# Mutating a minibinder against a bacterial phosphate ABC transporter substrate-binding protein

Target sequence: MLKYSIWLIVLLSGTAWAEKLTSTEPANLILVANINDTIAPDELDVQAIIRGDQGNWSNGDPILLVLPGREAEIYEQVSRGAFGESGMMMQKRWLKLVFSGRGNPPRYADSEKEMIDFVLNTPGSAAVIRAQHHQDLTQLLVKAI

Starting minibinder sequence: SSYYRSMFELIMAFLREVAQDKKLKGNKKKKKKLSEEAEEELEESFERYIRRYPDRPYPNPPPPDMAEFPREVARILRRFLEALASQ

Co-folded model of the target and the binder:
Amino acid sequence: MLKYSIWLIVLLSGTAWAEKLTSTEPANLILVANINDTIAPDELDVQAIIRGDQGNWSNGDPILLVLPGREAEIYEQVSRGAFGESGMMMQKRWLKLVFSGRGNPPRYADSEKEMIDFVLNTPGSAAVIRAQHHQDLTQLLVKAI
Amino acid sequence: SSYYRSMFELIMAFLREVAQDKKLKGNKKKKKKLSEEAEEELEESFERYIRRYPDRPYPNPPPPDMAEFPREVARILRRFLEALASQ
Repeated sequence: MLKYSIWLIVLLSGTAWAEKLTSTEPANLILVANINDTIAPDELDVQAIIRGDQGNWSNGDPILLVLPGREAEIYEQVSRGAFGESGMMMQKRWLKLVFSGRGNPPRYADSEKEMIDFVLNTPGSAAVIRAQHHQDLTQLLVKAI
Repeated sequence: SSYYRSMFELIMAFLREVAQDKKLKGNKKKKKKLSEEAEEELEESFERYIRRYPDRPYPNPPPPDMAEFPREVARILRRFLEALASQ
């Protein structure tokens, strides 16, 4: 009696939980940018930046976007949660933009730490990261996604 | 930051996505080998052109003699995609 009752609870919890957690629940994401205080956060169009529809800041300086590489833990959260499509579609769009002369090539990082370090040290850069880092990044412009 | 280094990284990210695409059924070893061959050829092309212009700022129009680099990249990618399709 108790043996298969426990098995049933684990099976139900495991199957429903695993499918939902792997497919639909992205981390809360933010855009962080190393730009001058002359740009207000509400002027940031995160979708346009991450999709490459906006190549320059409002002051004319180029946007130096950092994307996660396939090895980065945050890769699927950024592609699905911020870009809005699969990692394949994200890479195809950026390749098309750059080779048609319509976008600046992004940089790639293999970890969220590398993305944060790049943005902190590179004026004009931006990245999408998890919101849990917000408190440690007070010198950067931040906008929720 | 170098414009051509960022282009190289973008192309490598795309090759890695194609090599691991589940819709492209086939021998995993052969797909990986083809991707590694394309990556090596691309790296050789990158080294040939980038040594002349190591510190090119963003955004910057390419020098006239660098116009061939995107075409060479396109040829490498085409060969890779054609080899994948012939599996």

All structures and binding effects described here were predicted by computer, not measured.

## Step 1: F14->Y

Binder F14, in the first helix, lay against target Q91, K92 and L95. Predicted affinity for the F14->Y variant went up, and it became the baseline. Y14 kept those neighbors and also reached target M88. The tyrosine probably preserved the ring's packing while extending it a little; no new hydrogen bond appeared.

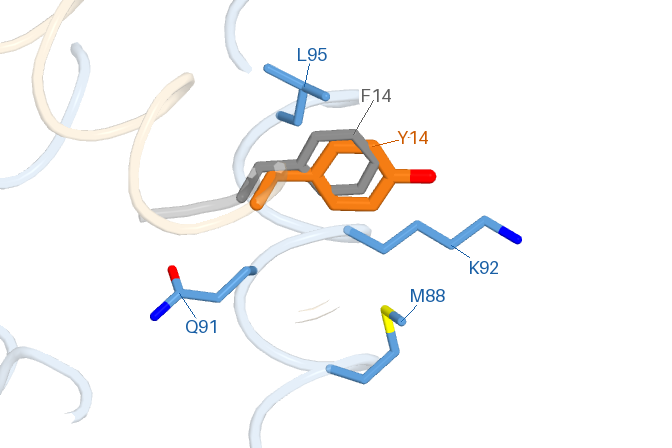
F14->Y beside target M88, Q91, K92 and L95, with the old side chain gray, the new one orange and target residues blue. Here and below, any dashes link polar atoms that lie close in one sampled model; only those that persist from model to model count as bonds in the text.

## Step 2: R16->D

Binder R16, also in the first helix, had no consistent contact with the target. Modelled binding of the R16->D variant was far weaker than the baseline's, and the mutation was dropped. The variant could not be placed reliably on the target. The contacts did not explain this, although aspartate's low helix propensity may have contributed.

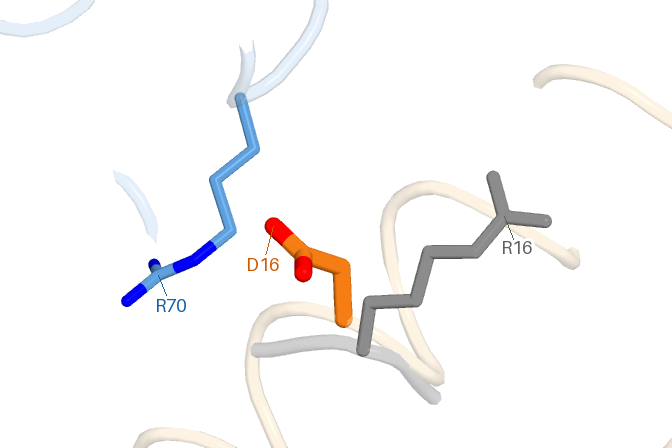
R16->D near target R70, with the variant overlaid on the earlier pose.

## Step 3: M7->I + Y58->L

Binder M7, in the first helix, touched target V98, F99 and P105, while binder Y58, in a loop, touched target L64 and P105. What M7->I + Y58->L did was sharply reduce predicted binding, so neither was kept. No dependable binding arrangement emerged. Isoleucine branches close to the backbone and leucine lacks tyrosine's broad ring, so either could have spoiled the fit around target P105.

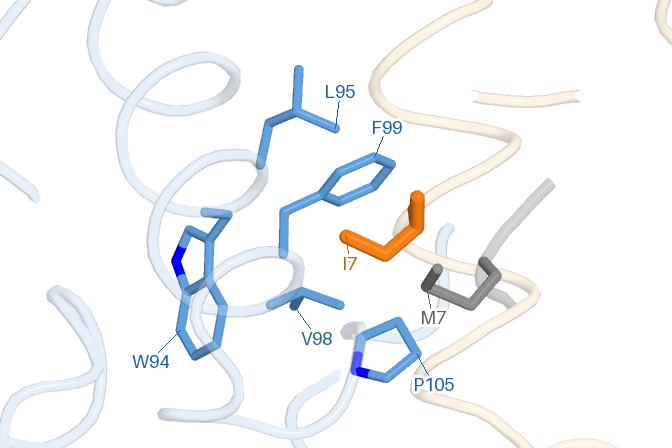
M7->I near target W94, L95, V98, F99 and P105, overlaid on the earlier pose.

## Step 4: M7->L

Here binder M7, with its contacts to target V98, F99 and P105, was changed alone. With M7->L introduced, computed binding held about steady, and the baseline retained methionine. L7 touched only target P105. The lost contacts apparently mattered little, suggesting that a somewhat shorter hydrophobic side chain sufficed.

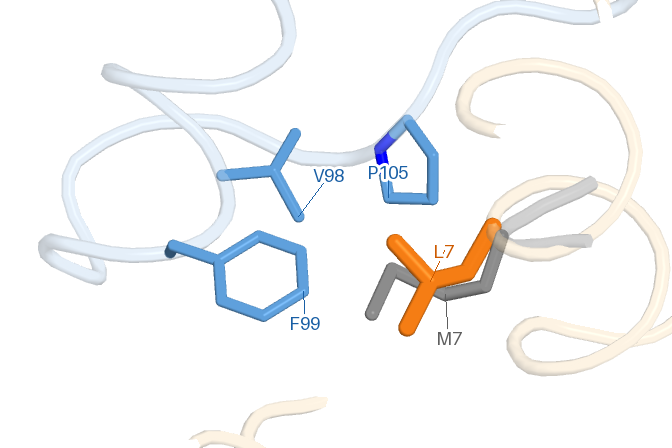
M7->L beside target V98, F99 and P105.

## Step 5: E17->L

Binder E17, in the first helix, formed a salt bridge with target R70, hydrogen-bonded to target Y75, and rested against target G87 and M88. Predicted affinity for the E17->L variant fell steeply, and it was discarded. Its position on the target was uncertain. Leucine offers neither a charge nor a hydrogen-bonding group, so it probably left R70 and Y75 without their partner.

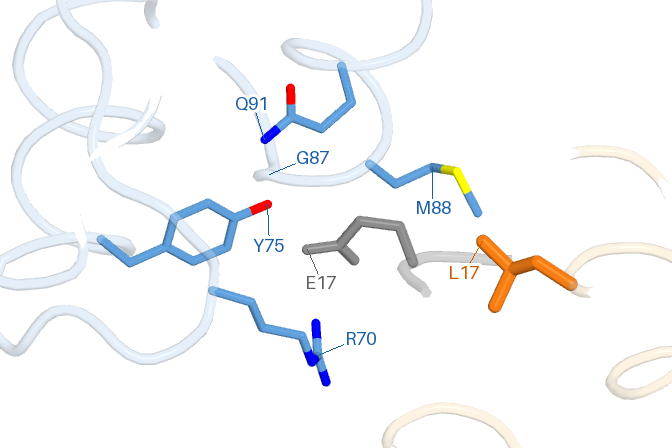
E17->L near target R70, Y75, G87, M88 and Q91, overlaid on the earlier pose.

## Step 6: M7->L + E17->Y

This step replaced both binder M7, beside target V98, F99 and P105, and binder E17, the polar partner of target R70 and Y75. The M7->L + E17->Y variant was predicted to bind more weakly than the baseline and was set aside. It had no trustworthy pose. Because M7->L alone had been neutral on this baseline, E17->Y was the likelier cause. Tyrosine can hydrogen-bond, but it is bulky and cannot form the salt bridge.

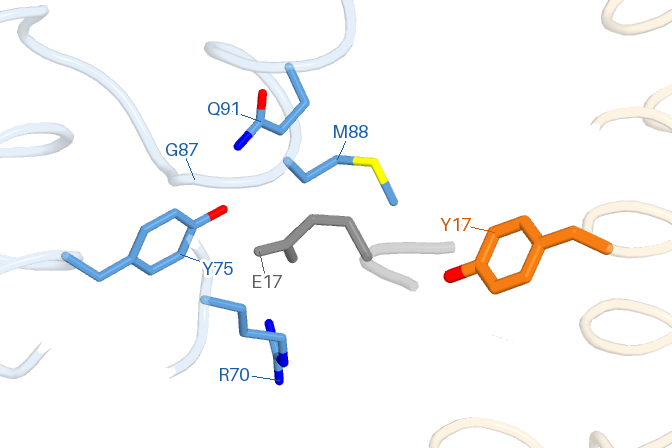
E17->Y near target R70, Y75, G87, M88 and Q91, overlaid on the earlier pose.

## Step 7: L10->M + Y14->A

Binder L10, in the first helix, nestled among target W94, L95, V98 and Y108. One turn along, binder Y14 covered target M88, Q91, K92 and L95. Together, L10->M + Y14->A greatly reduced modelled binding, and the baseline stood. The complex could not be predicted with confidence. Alanine removed a whole ring and methionine altered the shape of a central contact, but their effects could not be separated.

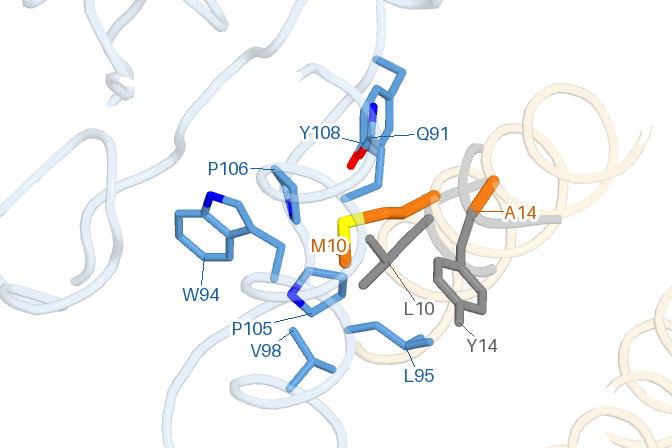
L10->M + Y14->A, overlaid on the earlier pose, with target Q91, W94, L95, V98, P105, P106 and Y108 drawn.

## Step 8: A13->G + D21->N

Binder A13 touched target Q91 and Y108, and binder D21, in the loop after the first helix, touched target M88. Introducing A13->G + D21->N gave much looser predicted binding, so both were dropped. No reliable placement was found. Glycine removes a packing methyl group and tends to destabilize helices, while asparagine removes a negative charge. Either could have been responsible.

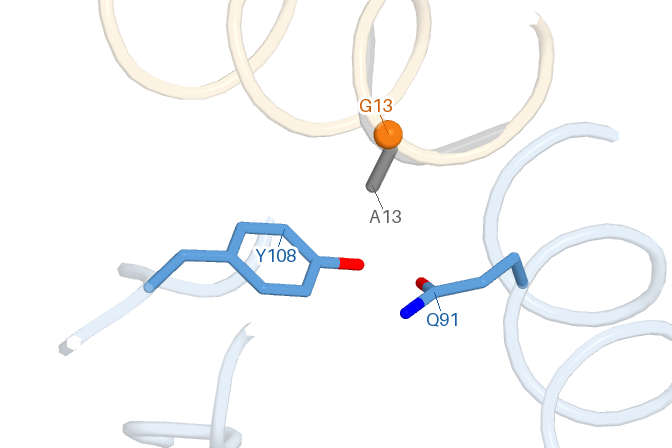
A13->G near target Q91 and Y108, overlaid on the earlier pose.

## Step 9: A13->I

Binder A13 offered only a methyl group to target Q91 and Y108. Predicted affinity for the A13->I variant rose, making it the new baseline. I13 kept both neighbors and added target R70 and Y75, suggesting that it filled space alanine had left open.

The effects spread along the helix. Binder Y3 reached target N104, binder E17 packed against target R70, and binder Q20 hydrogen-bonded to that arginine. Meanwhile, binder M7 lost touch with target V98 and F99, and binder Y14 with target M88.

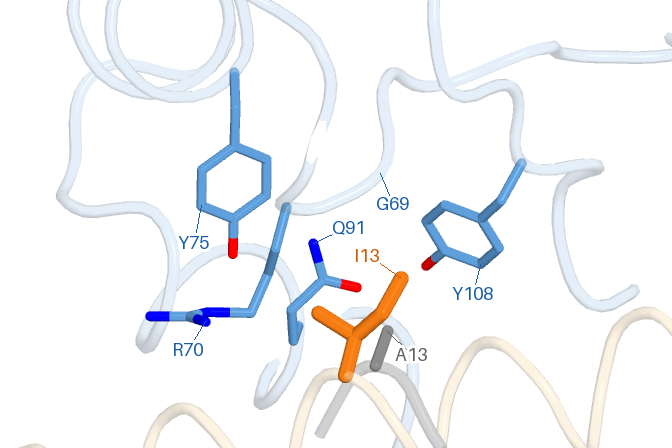
A13->I beside target G69, R70, Y75, Q91 and Y108.

## Step 10: L10->E

Binder L10 now sat among target Q91, W94, L95, V98 and Y108. Computed binding of the L10->E variant was far weaker than the baseline's, and leucine stayed. The variant had no well-defined pose. Burying a carboxylate among mostly hydrophobic residues strips away its water without supplying an opposite charge, which probably accounted for the loss.

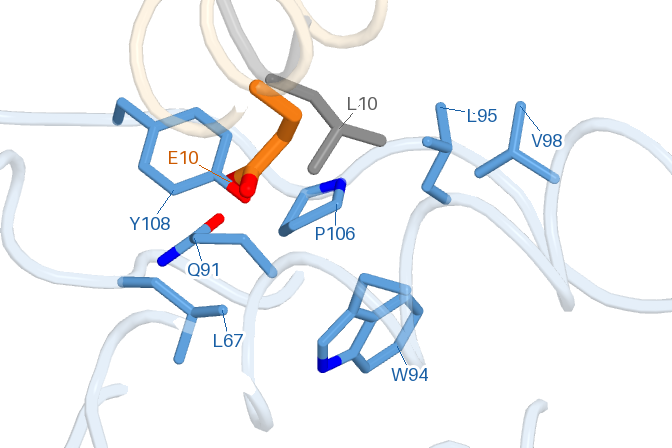
L10->E near target L67, Q91, W94, L95, V98, P106 and Y108, overlaid on the earlier pose.

## Step 11: V73->M

Binder V73, in the third helix, leaned on target F99. What V73->M did was boost predicted binding, and it was carried forward. M73 still touched F99, and binder M7 regained its contacts with target V98 and F99. The longer, flexible side chain may have helped the two binder helices settle around this hydrophobic patch.

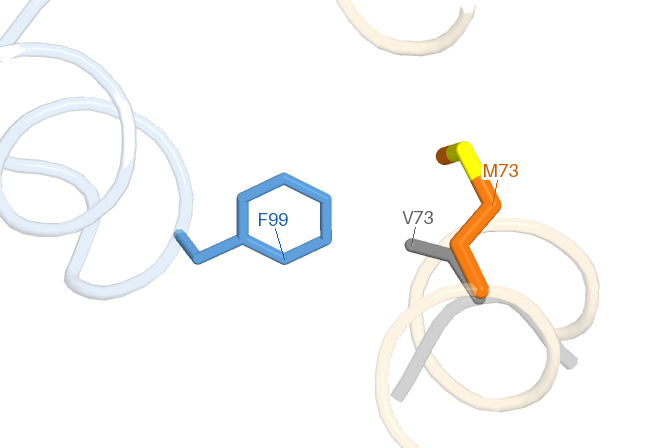
V73->M beside target F99.

## Step 12: S6->T + Y58->F

Binder S6, in the first helix, touched target P105. Binder Y58 lay against target L64 and P105 and hydrogen-bonded to the proline's backbone. With S6->T + Y58->F, modelled binding became much looser, and the pair was rejected. The binder's placement was unresolved. Phenylalanine lacks tyrosine's hydrogen-bonding hydroxyl, while threonine adds a methyl group that might crowd P105. Both changes were chemically small, and neither was tested alone.

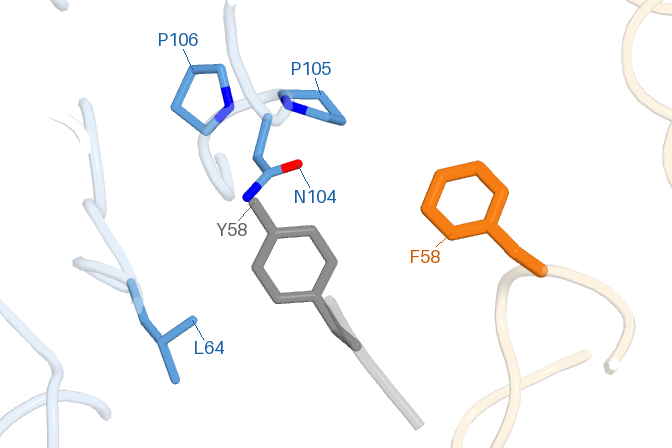
Y58->F near target L64, N104, P105 and P106, overlaid on the earlier pose.

## Step 13: E17->S

Binder E17 still held its salt bridge to target R70 and hydrogen bond to target Y75. It also touched target M88 and lay near the like-charged target E76. Predicted affinity for the E17->S variant went down, so glutamate remained.

S17 hydrogen-bonded to R70 and touched M88, but the salt bridge and the link to Y75 were gone. Binder R16 also lost a contact it had acquired with target R70. A small, neutral hydroxyl seemed only a partial substitute for the carboxylate, even with any repulsion from E76 removed.

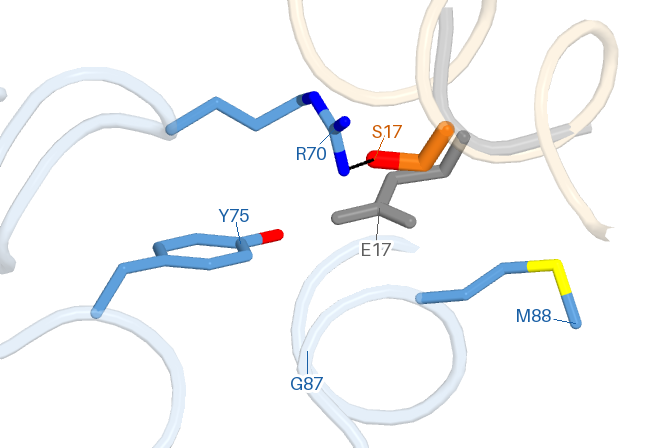
E17->S beside target R70, Y75, G87 and M88.

## Step 14: E17->L

Leucine was tried again in place of binder E17, the partner of target R70 and Y75, now with I13 and M73 in the binder. The E17->L variant was predicted to bind far more weakly than the baseline and was not kept. The binder adopted a different pose, in which L17 made no lasting target contact. This suggested that glutamate's polar interactions helped fix the binder's position, even after the packing elsewhere had improved.

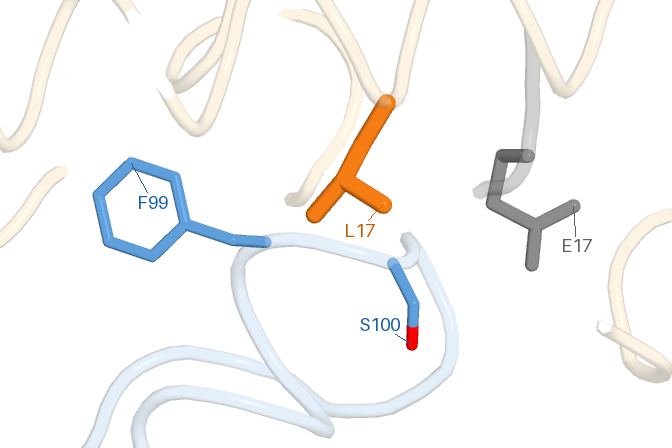
E17->L with target F99 and S100 drawn, and the old binder overlaid on the new pose.

## Step 15: E17->R + D21->N

Binder E17 paired with target R70 and Y75, and both it and binder D21 touched target M88. The effect of E17->R + D21->N was a large reduction in computed binding, which left the baseline unchanged. No convincing pose was obtained. Arginine would put a positive charge beside target R70, a plausible source of repulsion. However, D21->N was never tested alone and may have shared the blame.

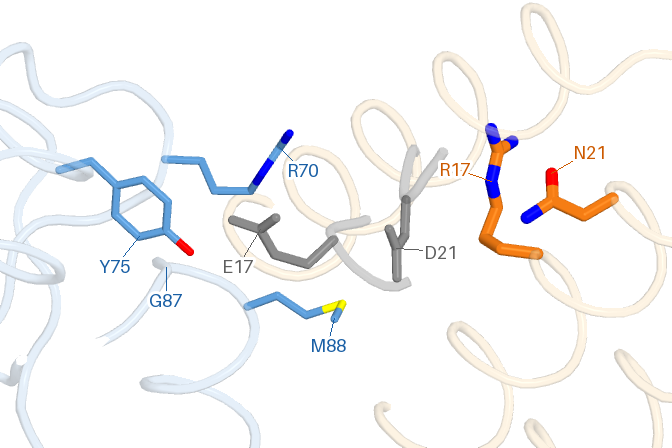
E17->R + D21->N near target R70, Y75, G87 and M88, overlaid on the earlier pose.

## Step 16: Y3->W + M7->L

Binder Y3, near the start of the first helix, touched target N104 and P105, while binder M7 touched target V98, F99 and P105. Introducing Y3->W + M7->L gave tighter predicted binding, and both were adopted.

W3 kept tyrosine's neighbors, reached target V98 and hydrogen-bonded to target N104. L7 retained target F99 and P105. Elsewhere, binder E9, Y14 and E17 gained contacts with target Y108, M88 and G87, respectively, while binder L10 lost target V98 and binder M73 lost target F99. Tryptophan's larger ring may have covered space that leucine left free. M7->L had been neutral on an earlier baseline, but Y3->W was never isolated, so the gain belonged to the pair.

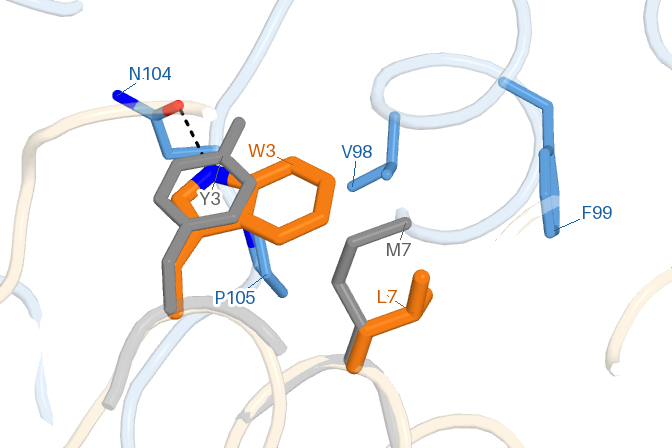
Y3->W + M7->L beside target V98, F99, N104 and P105, with the old binder overlaid on the new pose.

## The final design

The best design carried Y3->W + M7->L + A13->I + F14->Y + V73->M. Its interface was confidently modelled, and its predicted binding was far stronger than the starting design's.

Final sequence: SSWYRSLFELIMIYLREVAQDKKLKGNKKKKKKLSEEAEEELEESFERYIRRYPDRPYPNPPPPDMAEFPREMARILRRFLEALASQ

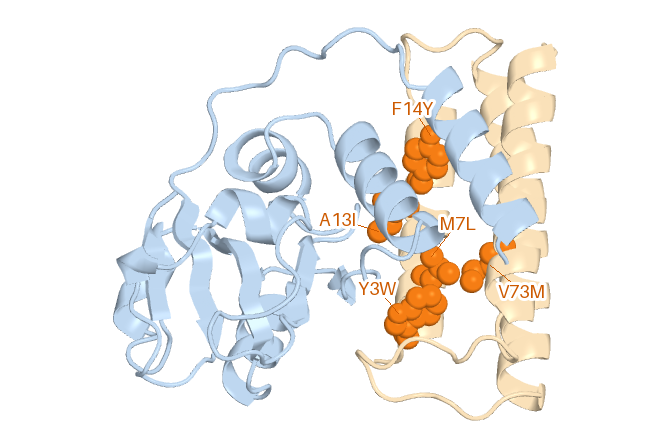
The whole final complex, with the target pale blue, the binder pale orange and side chains that differ from the start as orange spheres.

## What this target wants from a binder

The predictions favored a first helix presenting a mostly hydrophobic face. On the binder, that meant leucine at position 10 against target W94, L95 and Y108, isoleucine at 13 reaching target R70 and Y75, and tyrosine at 14 across target M88, Q91, K92 and L95. Around target V98, F99, N104 and P105, they favored binder W3 paired with L7, along with methionine at 73, although its direct contact did not persist.

The clearest polar preference was glutamate at binder position 17, pairing with target R70 and Y75. Every variant that replaced it lost predicted affinity. Binder S6, D21 and Y58 also looked worth retaining, though they were changed only alongside other residues. In the final model, the binder's third helix also met target Y4, W7, L8 and L11, but no step tested those contacts.

The predictions argued against burying a charge at binder position 10, placing aspartate at 16, or giving up the carboxylate at 17. More tentatively, they disfavored shrinking the side chains at 13 and 14 or removing the hydroxyl at 58.